Substitutions in an antibody Fv against primosomal replication protein N

The target was primosomal replication protein N from Sphaerotilaceae: MNRVLLTAQLLERAVMRYTPAGLPALDVRLAHASQVEHAGQARQVSMEIHATAIGDVALELGRLAVGTTAEFTGFLGKQRHGKGVMLHISAFVSSPQSPELN

The starting binder was an antibody Fv: VH: EVQLLESGGGLVQPGGSLRLSCAASGFTFSSHLMSWVRQAPGKGLEWVSSIDEDGDEKYYADSVKGRFTISRDNSKNTLYLQMNSLRAEDTAVYYCARFSVIDEGGYPVMDVWGQGTTVTVSS VL: QAVLTQPASLSASPGASASLTCTLRSGLSVGKYSIYWYQQKPGSPPQYLLRYKSDSSKQQGSGVPSRFSGSKDASANAGILLISGLQSEDEADYYCMINLGDSLVFGGGTKLTVL

A model of the two together, with the target as the first chain:
């Protein structure tokens, strides 16, 4: 099993690129901050993570405003170049800022 | 005016090697993804390999992985396919194809094709 | 099981319409894919016709007449190329294609005969 669910803010988006199969691909940087219980204590978690999307998800991610928070689903894998790990985004759900009218 | 011209086909024995070239003209070659697509006699189209604009990423059909190598030389506007360990089932017309350029996001398409070069693998 | 299945042949009369189908295998949903269509006449390389994903995501190839159009039949899990007002020059082989992961996959092709 290699499945990640992460609530994060879109910090930065690269220029859209295309795979050799002719699929749109987009590299982004995400920020996560939360408070979790770990070893019986509340712990603050704060991190940035590199992520990538391919296909329709890349096109959708390209339309997401920088600074927007979304819930990302994906898996961990290798970076395209280098030796690090990144999140490979399979889907995301965002809520545009909805005014709380009345 | 936009043209792709393949060359390097011929008759080769099983286990042999062959290098195909595709000369591009009339457009900015280095801005386009490129691919090779083949067609066996009397059969349908089969995608073989694709390469991105600067040659960093290369994809191969499972049927040719480990035997074929796609490459490009942007200073010469030329796409290559090195074919090693050739088999009878590699007998086909090999087409060079250009992907379209997308400015606003979307899906590139193979919008320009060459005339093809014929490879025959026979003992 | 083939990824894309096309009927081997189809015949239709001049002036009529032809519907060419491209069925995705079980496990793939046609709604998730752009379906690309190519025409090939004997002795010639293929020519791009059009791409159809949805009514809001489609593209006609340069110089391709509007009587060529794409659609989908979700219940059959199939992409469709519709050719209306058939002309004798429409007699050709027609291939569908999708992007599948790191690969491009063509259907087996349909030979359209205009009688």
């Amino acid at each position: 099993m290699n499945r990640v669910l992460l609530t994060a803010q879109l910090l930065e988006r690269a220029v859209m690129r295309y795979t050799p199969a002719g699929l749109p691909a987009l590299d982004v940087r995400l920020a996560h901050a939360s408070q979790v219980e770990h070893a019986g204590q509340a712990r603050q978690v704060s991190m940035e993570i590199h992520a990538t999307a391919i296909g329709d998800v890349a096109l959708e991610l390209g339309r997401l405003a920088v600074g927007t928070t979304a819930e990302f689903t994906g898996f961990l894998g290798k970076q395209r170049h280098g030796k690090g790990v990144m999140l490979h985004i399979s889907a995301f759900v965002s809520s545009p800022q909805s005014p709380e009218l009345n | 005016e936009v043209q792709l011209l393949e060359s390097g086909g011929g008759l080769v024995q099983p286990g042999g090697s062959l290098r195909l070239s595709c000369a591009a003209s009339g457009f900015t070659f280095s801005s386009h993804l490129m691919s090779w697509v083949r067609q066996a006699p009397g059969k349908g189209l089969e995608w073989v390999s694709s390469i991105d604009e600067d040659g960093d990423e290369k994809y191969y059909a499972d049927s040719v992985k480990g035997r074929f190598t796609i490459s490009r030389d942007n200073s010469k506007n030329t796409l290559y396919l090195q074919m090693n360990s050739l088999r009878a089932e590699d007998t086909a017309v090999y087409y060079c194809a250009r992907f379209s350029v997308i400015d606003e996001g979307g899906y590139p398409v193979m919008d320009v094709w060459g005339q093809g070069t014929t490879v025959t693998v026979s003992s | 099981q083939a990824v894309l299945t096309q009927p081997a042949s189809l015949s239709a009369s001049p002036g009529a319409s032809a519907s060419l189908t491209c069925t995705l295998r079980s496990g793939l949903s046609v709604g998730k894919y752009s379906i690309y269509w190519y025409q090939q006449k004997p002795g010639s390389p293929p020519q791009y016709l059009l791409r159809y994903k949805s009514d809001s995501s489609k593209q006609q190839g340069s110089g391709v007449p509007s009587r060529f159009s794409g659609s989908k039949d979700a219940s059959a899990n199939a992409g469709i190329l519709l050719i209306s007002g058939l002309q004798s020059e429409d007699e050709a082989d027609y291939y569908c294609m999708i992007n599948l992961g790191d690969s491009l996959v063509f259907g087996g092709g349909t030979k359209l005969t205009v009688l």

The site centred on the target's R17 to P24, where two strands flank a short loop at P20 and A21. Nearby lay I54, G55, the helical residues D56 and L59, and a loop carrying R80 and H81. Target residues appear here without a prefix, while H: and L: mark the binder's heavy and light chains, each numbered sequentially rather than by an antibody scheme. All structures and binding outcomes were predicted by computer, not measured.

At the start, H:S50, H:E57 and H:Y59 of CDR-H2 gathered around P20, while L:N99 and L:L104 of CDR-L3 met A21. From CDR-H3, H:Y107 lay against L23, P24 and L59 and hydrogen-bonded to D56. Each step was made on, and compared with, the best design so far, the incumbent.

Step 1 introduced L:G101L/L:L104H, and predicted affinity was higher. The histidine at L:104 kept the leucine's contact with A21 and added a hydrogen bond to the P20 backbone, something a leucine side chain cannot do. L:L101 reached only lightly toward I54. Elsewhere, H:L33 settled against Y18, and L:N99 lost its bond to the A21 backbone. The new hydrogen bond plausibly helped, though the two substitutions were not separated. Both were carried forward.

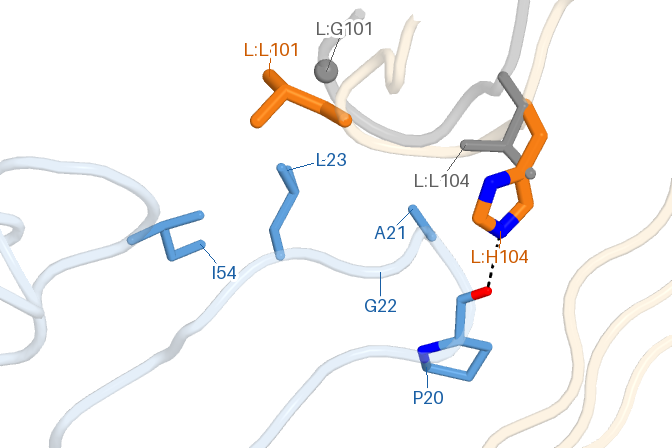
L:L104H and L:G101L near P20, A21, L23 and I54, with old side chains in gray, new ones in orange and target residues in blue. Throughout, dashed lines are the polar contacts of just the one model drawn; the discussion ignores those that don't recur across predictions.

In step 2, H:Y59I/L:S103Y gave much lower predicted affinity. Isoleucine still met P20 and A21, and the tyrosine at L:103 only grazed A21, as serine had. An aromatic face often suits proline, so losing the ring at H:59 may have mattered, but the contacts did not explain the drop.

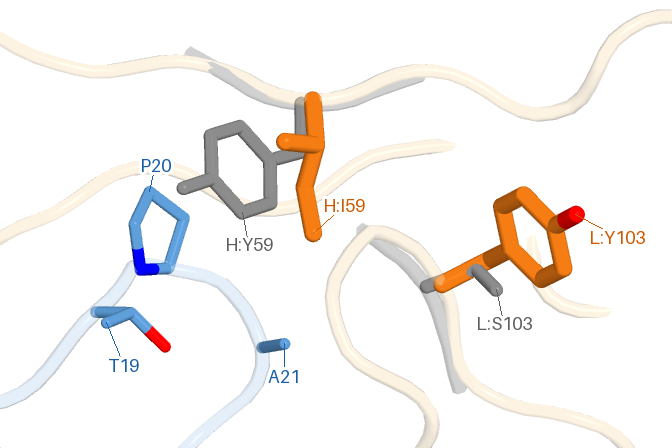
H:Y59I and L:S103Y beside T19, P20 and A21.

Step 3 combined H:G105V/L:N99F/L:L101I, and predicted affinity fell sharply. L:N99 had been hydrogen-bonding to the G22 backbone; phenylalanine spread over A21, G22 and L23 but could not supply that bond. L:I101 pressed against I54, H:V105 stayed marginal to L59, and H:Y107 lost its packing with L23 and G55. The added hydrophobic contact apparently did not repay these losses.

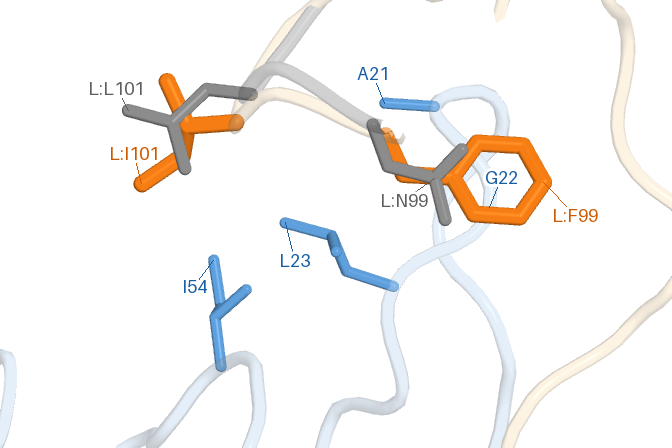
L:N99F and L:L101I with A21, G22, L23 and I54.

With L:L100Y in step 4, predicted affinity was much lower. Leucine had brushed A21 and L23, whereas tyrosine found no lasting contact. The hydrogen bond from L:H104 moved from the backbone of P20 to that of A21, and H:E57 came against R80. The larger ring may have disturbed how CDR-L3 sat.

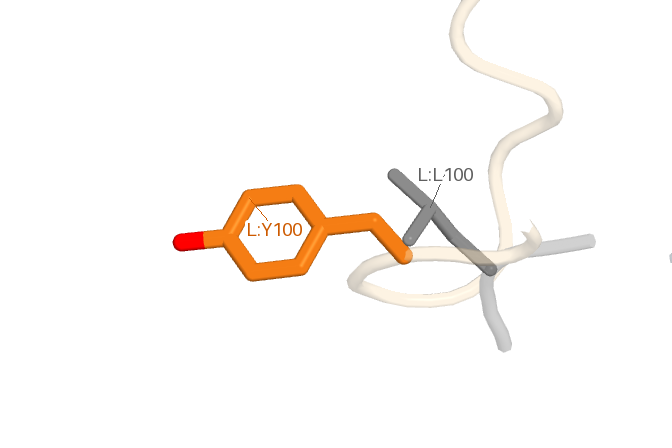
L:L100Y, with no target residue close enough to be drawn.

Step 5, L:S103P, lowered predicted affinity greatly. The serine had made only glancing contact with A21, yet the variant could not be placed reliably on the target. Proline restricts the backbone and removes an amide hydrogen, so a change in the shape of CDR-L3 was a reasonable suspicion.

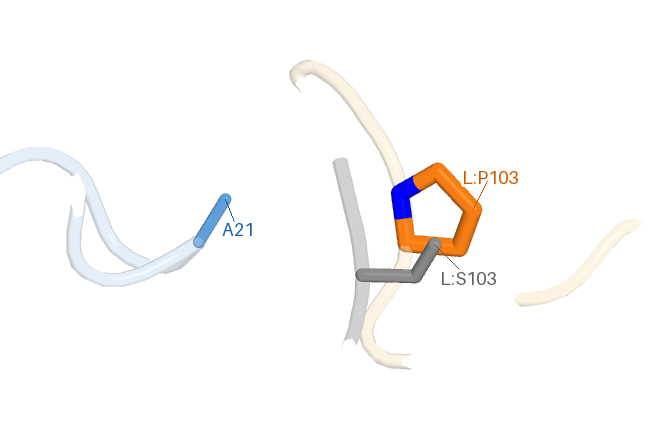
L:S103P next to A21.

Step 6 brought H:E57D/H:G106L/H:Y107R, and predicted affinity was about the same. Arginine lay against Y18 and P24, giving up the tyrosine's hydrogen bonds to D56 and its packing with L23, G55 and L59. Meanwhile H:D57 stayed on P20 and gained a salt bridge to R80, L:N99 gained contact with A21, and H:L106 merely skimmed Y18. Gains and losses may have cancelled. The incumbent stayed.

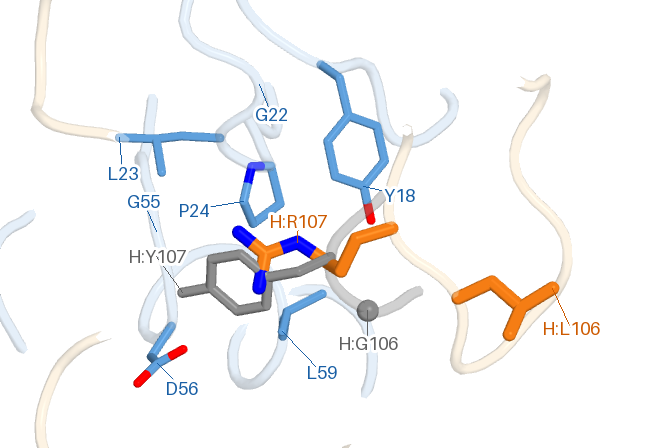
H:Y107R and H:G106L among Y18, L23, P24, D56 and L59.

For H:L33F/H:I51L, in step 7, predicted affinity came out lower. Phenylalanine in CDR-H1 added T19 to the leucine's contacts with Y18 and P20, and L:N99 gained packing with G22. Position H:51 remained at the fringe of P20. The contacts offered no clear reason for the decline.

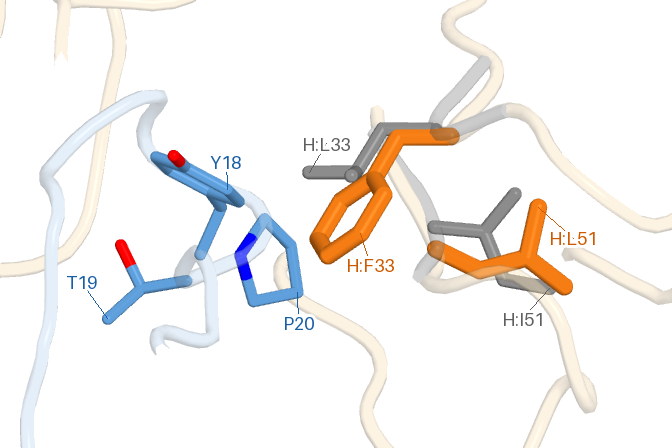
H:L33F and H:I51L alongside Y18, T19 and P20.

Step 8 paired H:I102L/L:L101Q and left predicted affinity far lower. Each position lost a faint contact, H:102 with Y18 and L:101 with I54, while L:H104 gained a bond to the A21 backbone. Polar glutamine may have suited the hydrophobic L23 and I54 less well than leucine, but such small shifts hardly accounted for so large a fall.

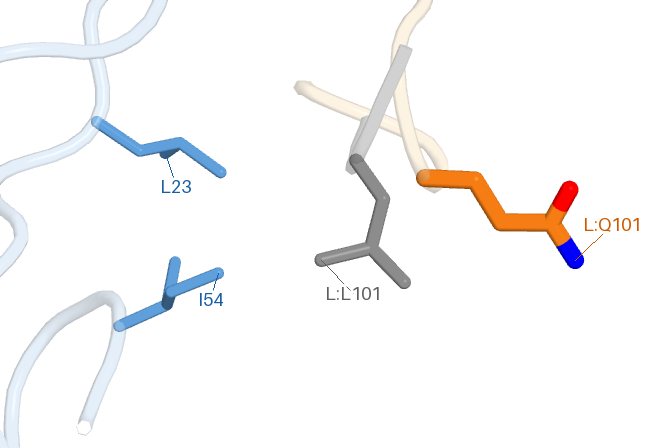
L:L101Q near L23 and I54.

In step 9, H:L33V/H:Y59W/H:F99L left predicted affinity essentially unchanged. Valine preserved the contacts with Y18 and P20, and tryptophan covered T19 as well as the tyrosine's P20 and A21. At H:99, a light touch on P20 became one on G22, and L:N99 also closed against G22. A level result could have meant three harmless substitutions or opposing effects. The variant was not kept.

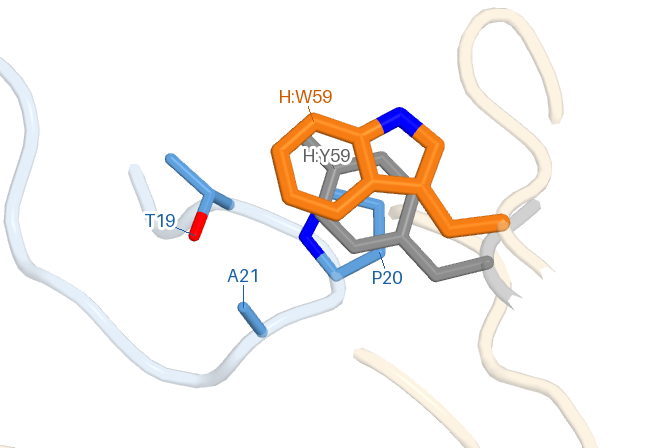
H:Y59W with T19, P20 and A21.

Step 10 was H:Y59D, and predicted affinity was much lower. Aspartate retained contact with P20 but lost A21, although L:H104 picked up a bond to the A21 backbone. A short, charged side chain was probably a poor cover for these two nonpolar residues.

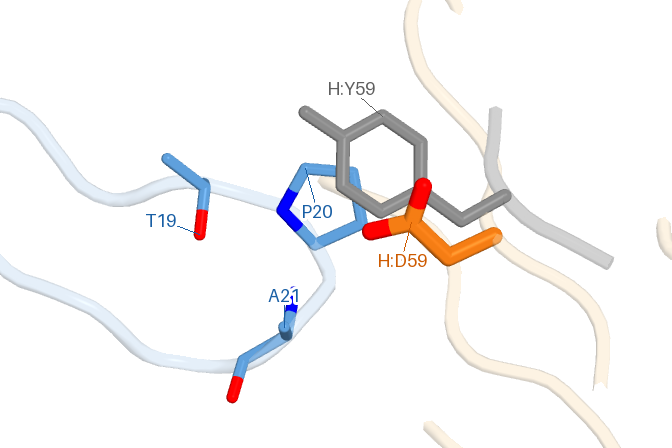
H:Y59D beside T19, P20 and A21.

After H:L33E/H:D52P/H:G105F in step 11, predicted affinity dropped steeply. H:L33 had rested on Y18 and P20, while H:D52 and H:G105 had only skirted P20 and L59, respectively. No dependable bound arrangement emerged for the variant. A charge at a hydrophobic contact, a proline in CDR-H2 or bulk replacing a flexible glycine could each have been responsible.

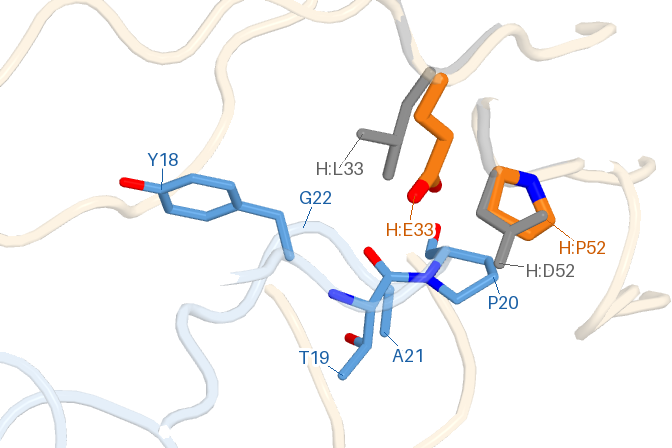
H:L33E and H:D52P laid onto the earlier design's pose, with target residues Y18 through G22.

Step 12 made the single substitution L:N99D, which lowered predicted affinity. Aspartate still lay against L23, but the hydrogen bond to the G22 backbone disappeared. The two side chains are nearly the same shape, yet asparagine can donate a hydrogen bond and charged aspartate cannot. This suggested that the neutral amide itself was useful here.

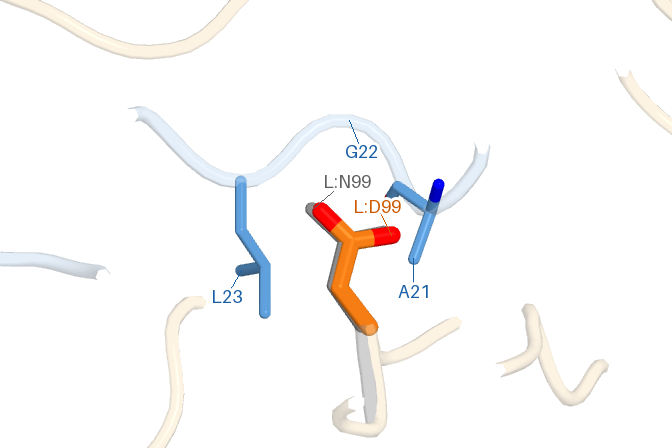
L:N99D near A21, G22 and L23.

Step 13 took H:Y59W alone, and predicted affinity was far lower. Where tyrosine had covered P20 and A21, the tryptophan variant had no trustworthy placement at all. The larger ring may not have fitted in these surroundings, and its companions in step 9 had presumably accommodated it or offset its cost.

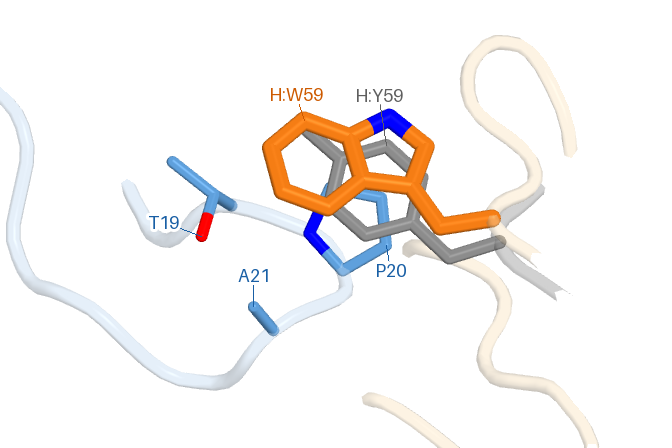
H:Y59W next to T19, P20 and A21.

Step 14 took H:F99L alone, and predicted affinity was higher. This CDR-H3 position hardly met the target, grazing P20 as phenylalanine and G22 as leucine. The clearer change was in the light chain, where L:N99 and L:H104 both gained hydrogen bonds to the A21 backbone. The smaller side chain may have let the target loop settle against CDR-L3. This variant became the incumbent.

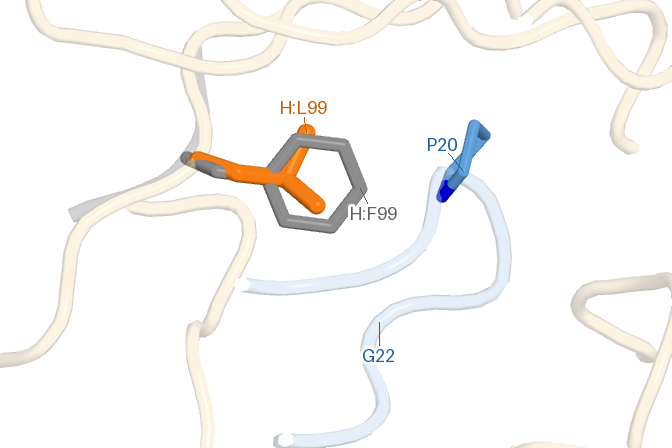
H:F99L with P20 and G22.

In step 15, H:D52N/L:S29N/L:S34N raised predicted affinity. Neither CDR-L1 position had a persistent target contact before or after, and H:N52 brushed Y18 and P20 just as aspartate had. However, H:E57 gained a salt bridge to R17. Removing a nearby negative charge may have let that glutamate reposition, though no variant isolated the effect. All three substitutions were carried forward.

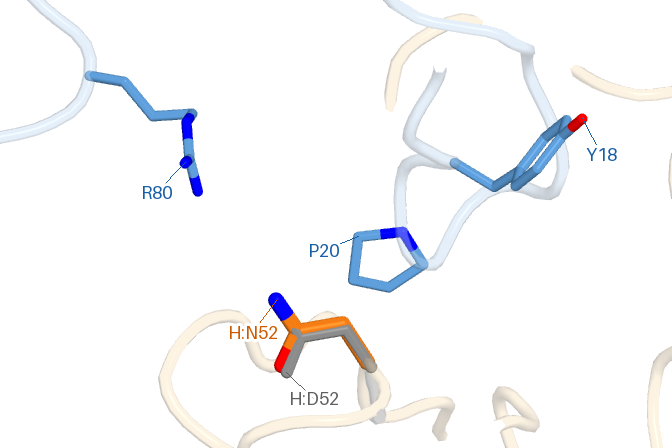
H:D52N near Y18, P20 and R80.

Step 16, H:D56N/H:Y107K, gave much lower predicted affinity. Lysine formed a salt bridge with the target's D56 but surrendered the tyrosine's hydrogen bonds there, along with its packing against L23, P24, G55 and L59. The binder's own H:D56 had lain against the target's H81 and hydrogen-bonded to it, whereas asparagine scarcely reached it. H:L33 regained contact with P20. Either set of losses could have driven the fall.

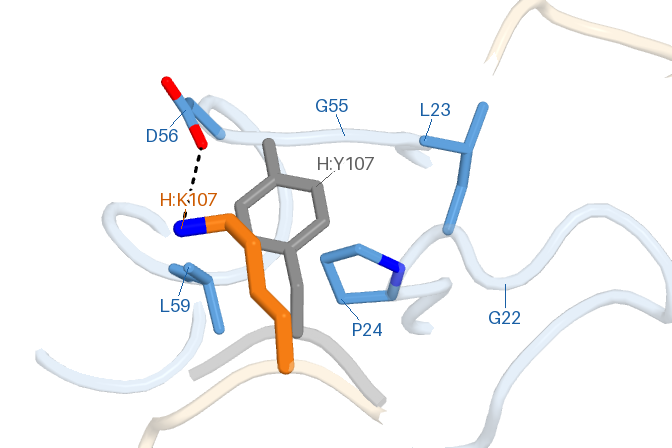
H:Y107K among L23, P24, G55, D56 and L59.

With H:E57D/L:N99Y/L:S103A in step 17, predicted affinity was far lower. The shorter aspartate kept P20 but lost the glutamate's salt bridges to R17 and R80. It had reached R80 in step 6, so length alone was probably not the whole explanation. Tyrosine at L:99 lay on A21 and G22, without the asparagine's backbone hydrogen bond or its contact with L23. Position L:103 remained peripheral to A21. The lost polar contacts were the likeliest cost.

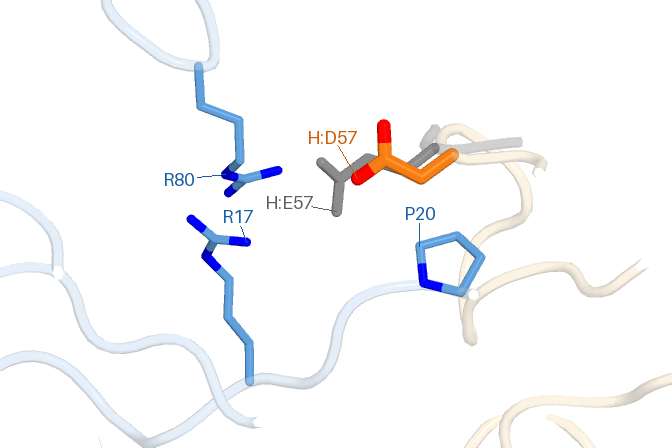
H:E57D with R17, P20 and R80.

The best design overall was the incumbent from step 15, carrying H:D52N/H:F99L/L:S29N/L:S34N/L:G101L/L:L104H. Its predicted affinity was much higher than that of the starting Fv, and its interface was modelled with confidence.

Its sequence was: VH: EVQLLESGGGLVQPGGSLRLSCAASGFTFSSHLMSWVRQAPGKGLEWVSSINEDGDEKYYADSVKGRFTISRDNSKNTLYLQMNSLRAEDTAVYYCARLSVIDEGGYPVMDVWGQGTTVTVSS VL: QAVLTQPASLSASPGASASLTCTLRSGLNVGKYNIYWYQQKPGSPPQYLLRYKSDSSKQQGSGVPSRFSGSKDASANAGILLISGLQSEDEADYYCMINLLDSHVFGGGTKLTVL

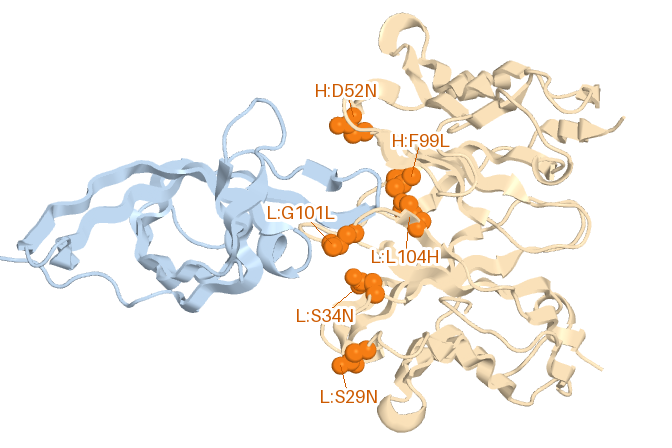
The whole final complex, with the target in pale blue, the binder in pale orange and the side chains that differ from the start as orange spheres.

What the predictions favored was a binder that enclosed the target's P20 and A21 loop, covering its nonpolar side chains while hydrogen-bonding to its backbone. H:S50, L:N99 and L:H104 supplied those bonds, all with side chains able to donate a hydrogen. Tyrosine at H:59 supplied the cover, and leucine was preferred to phenylalanine at H:99, the only gain traced to a single substitution.

Around that centre, the favored design placed hydrophobic H:L33, H:V101 and H:P108 against Y18. It matched charged and polar residues with H:E57 at R17 and R80, H:D56 at H81, and L:K53 at the target's D56. H:Y107 combined broad packing with hydrogen bonds to D56, although arginine was tolerated there in one combination.

The predictions argued against aspartate or tryptophan alone at H:59, against giving up the amide at L:99, and against tyrosine at L:100 or proline at L:103. Larger side chains that simply touched more of the target were no dependable route to higher predicted affinity, and even positions with little direct contact mattered, probably because they shaped the loops that held the target.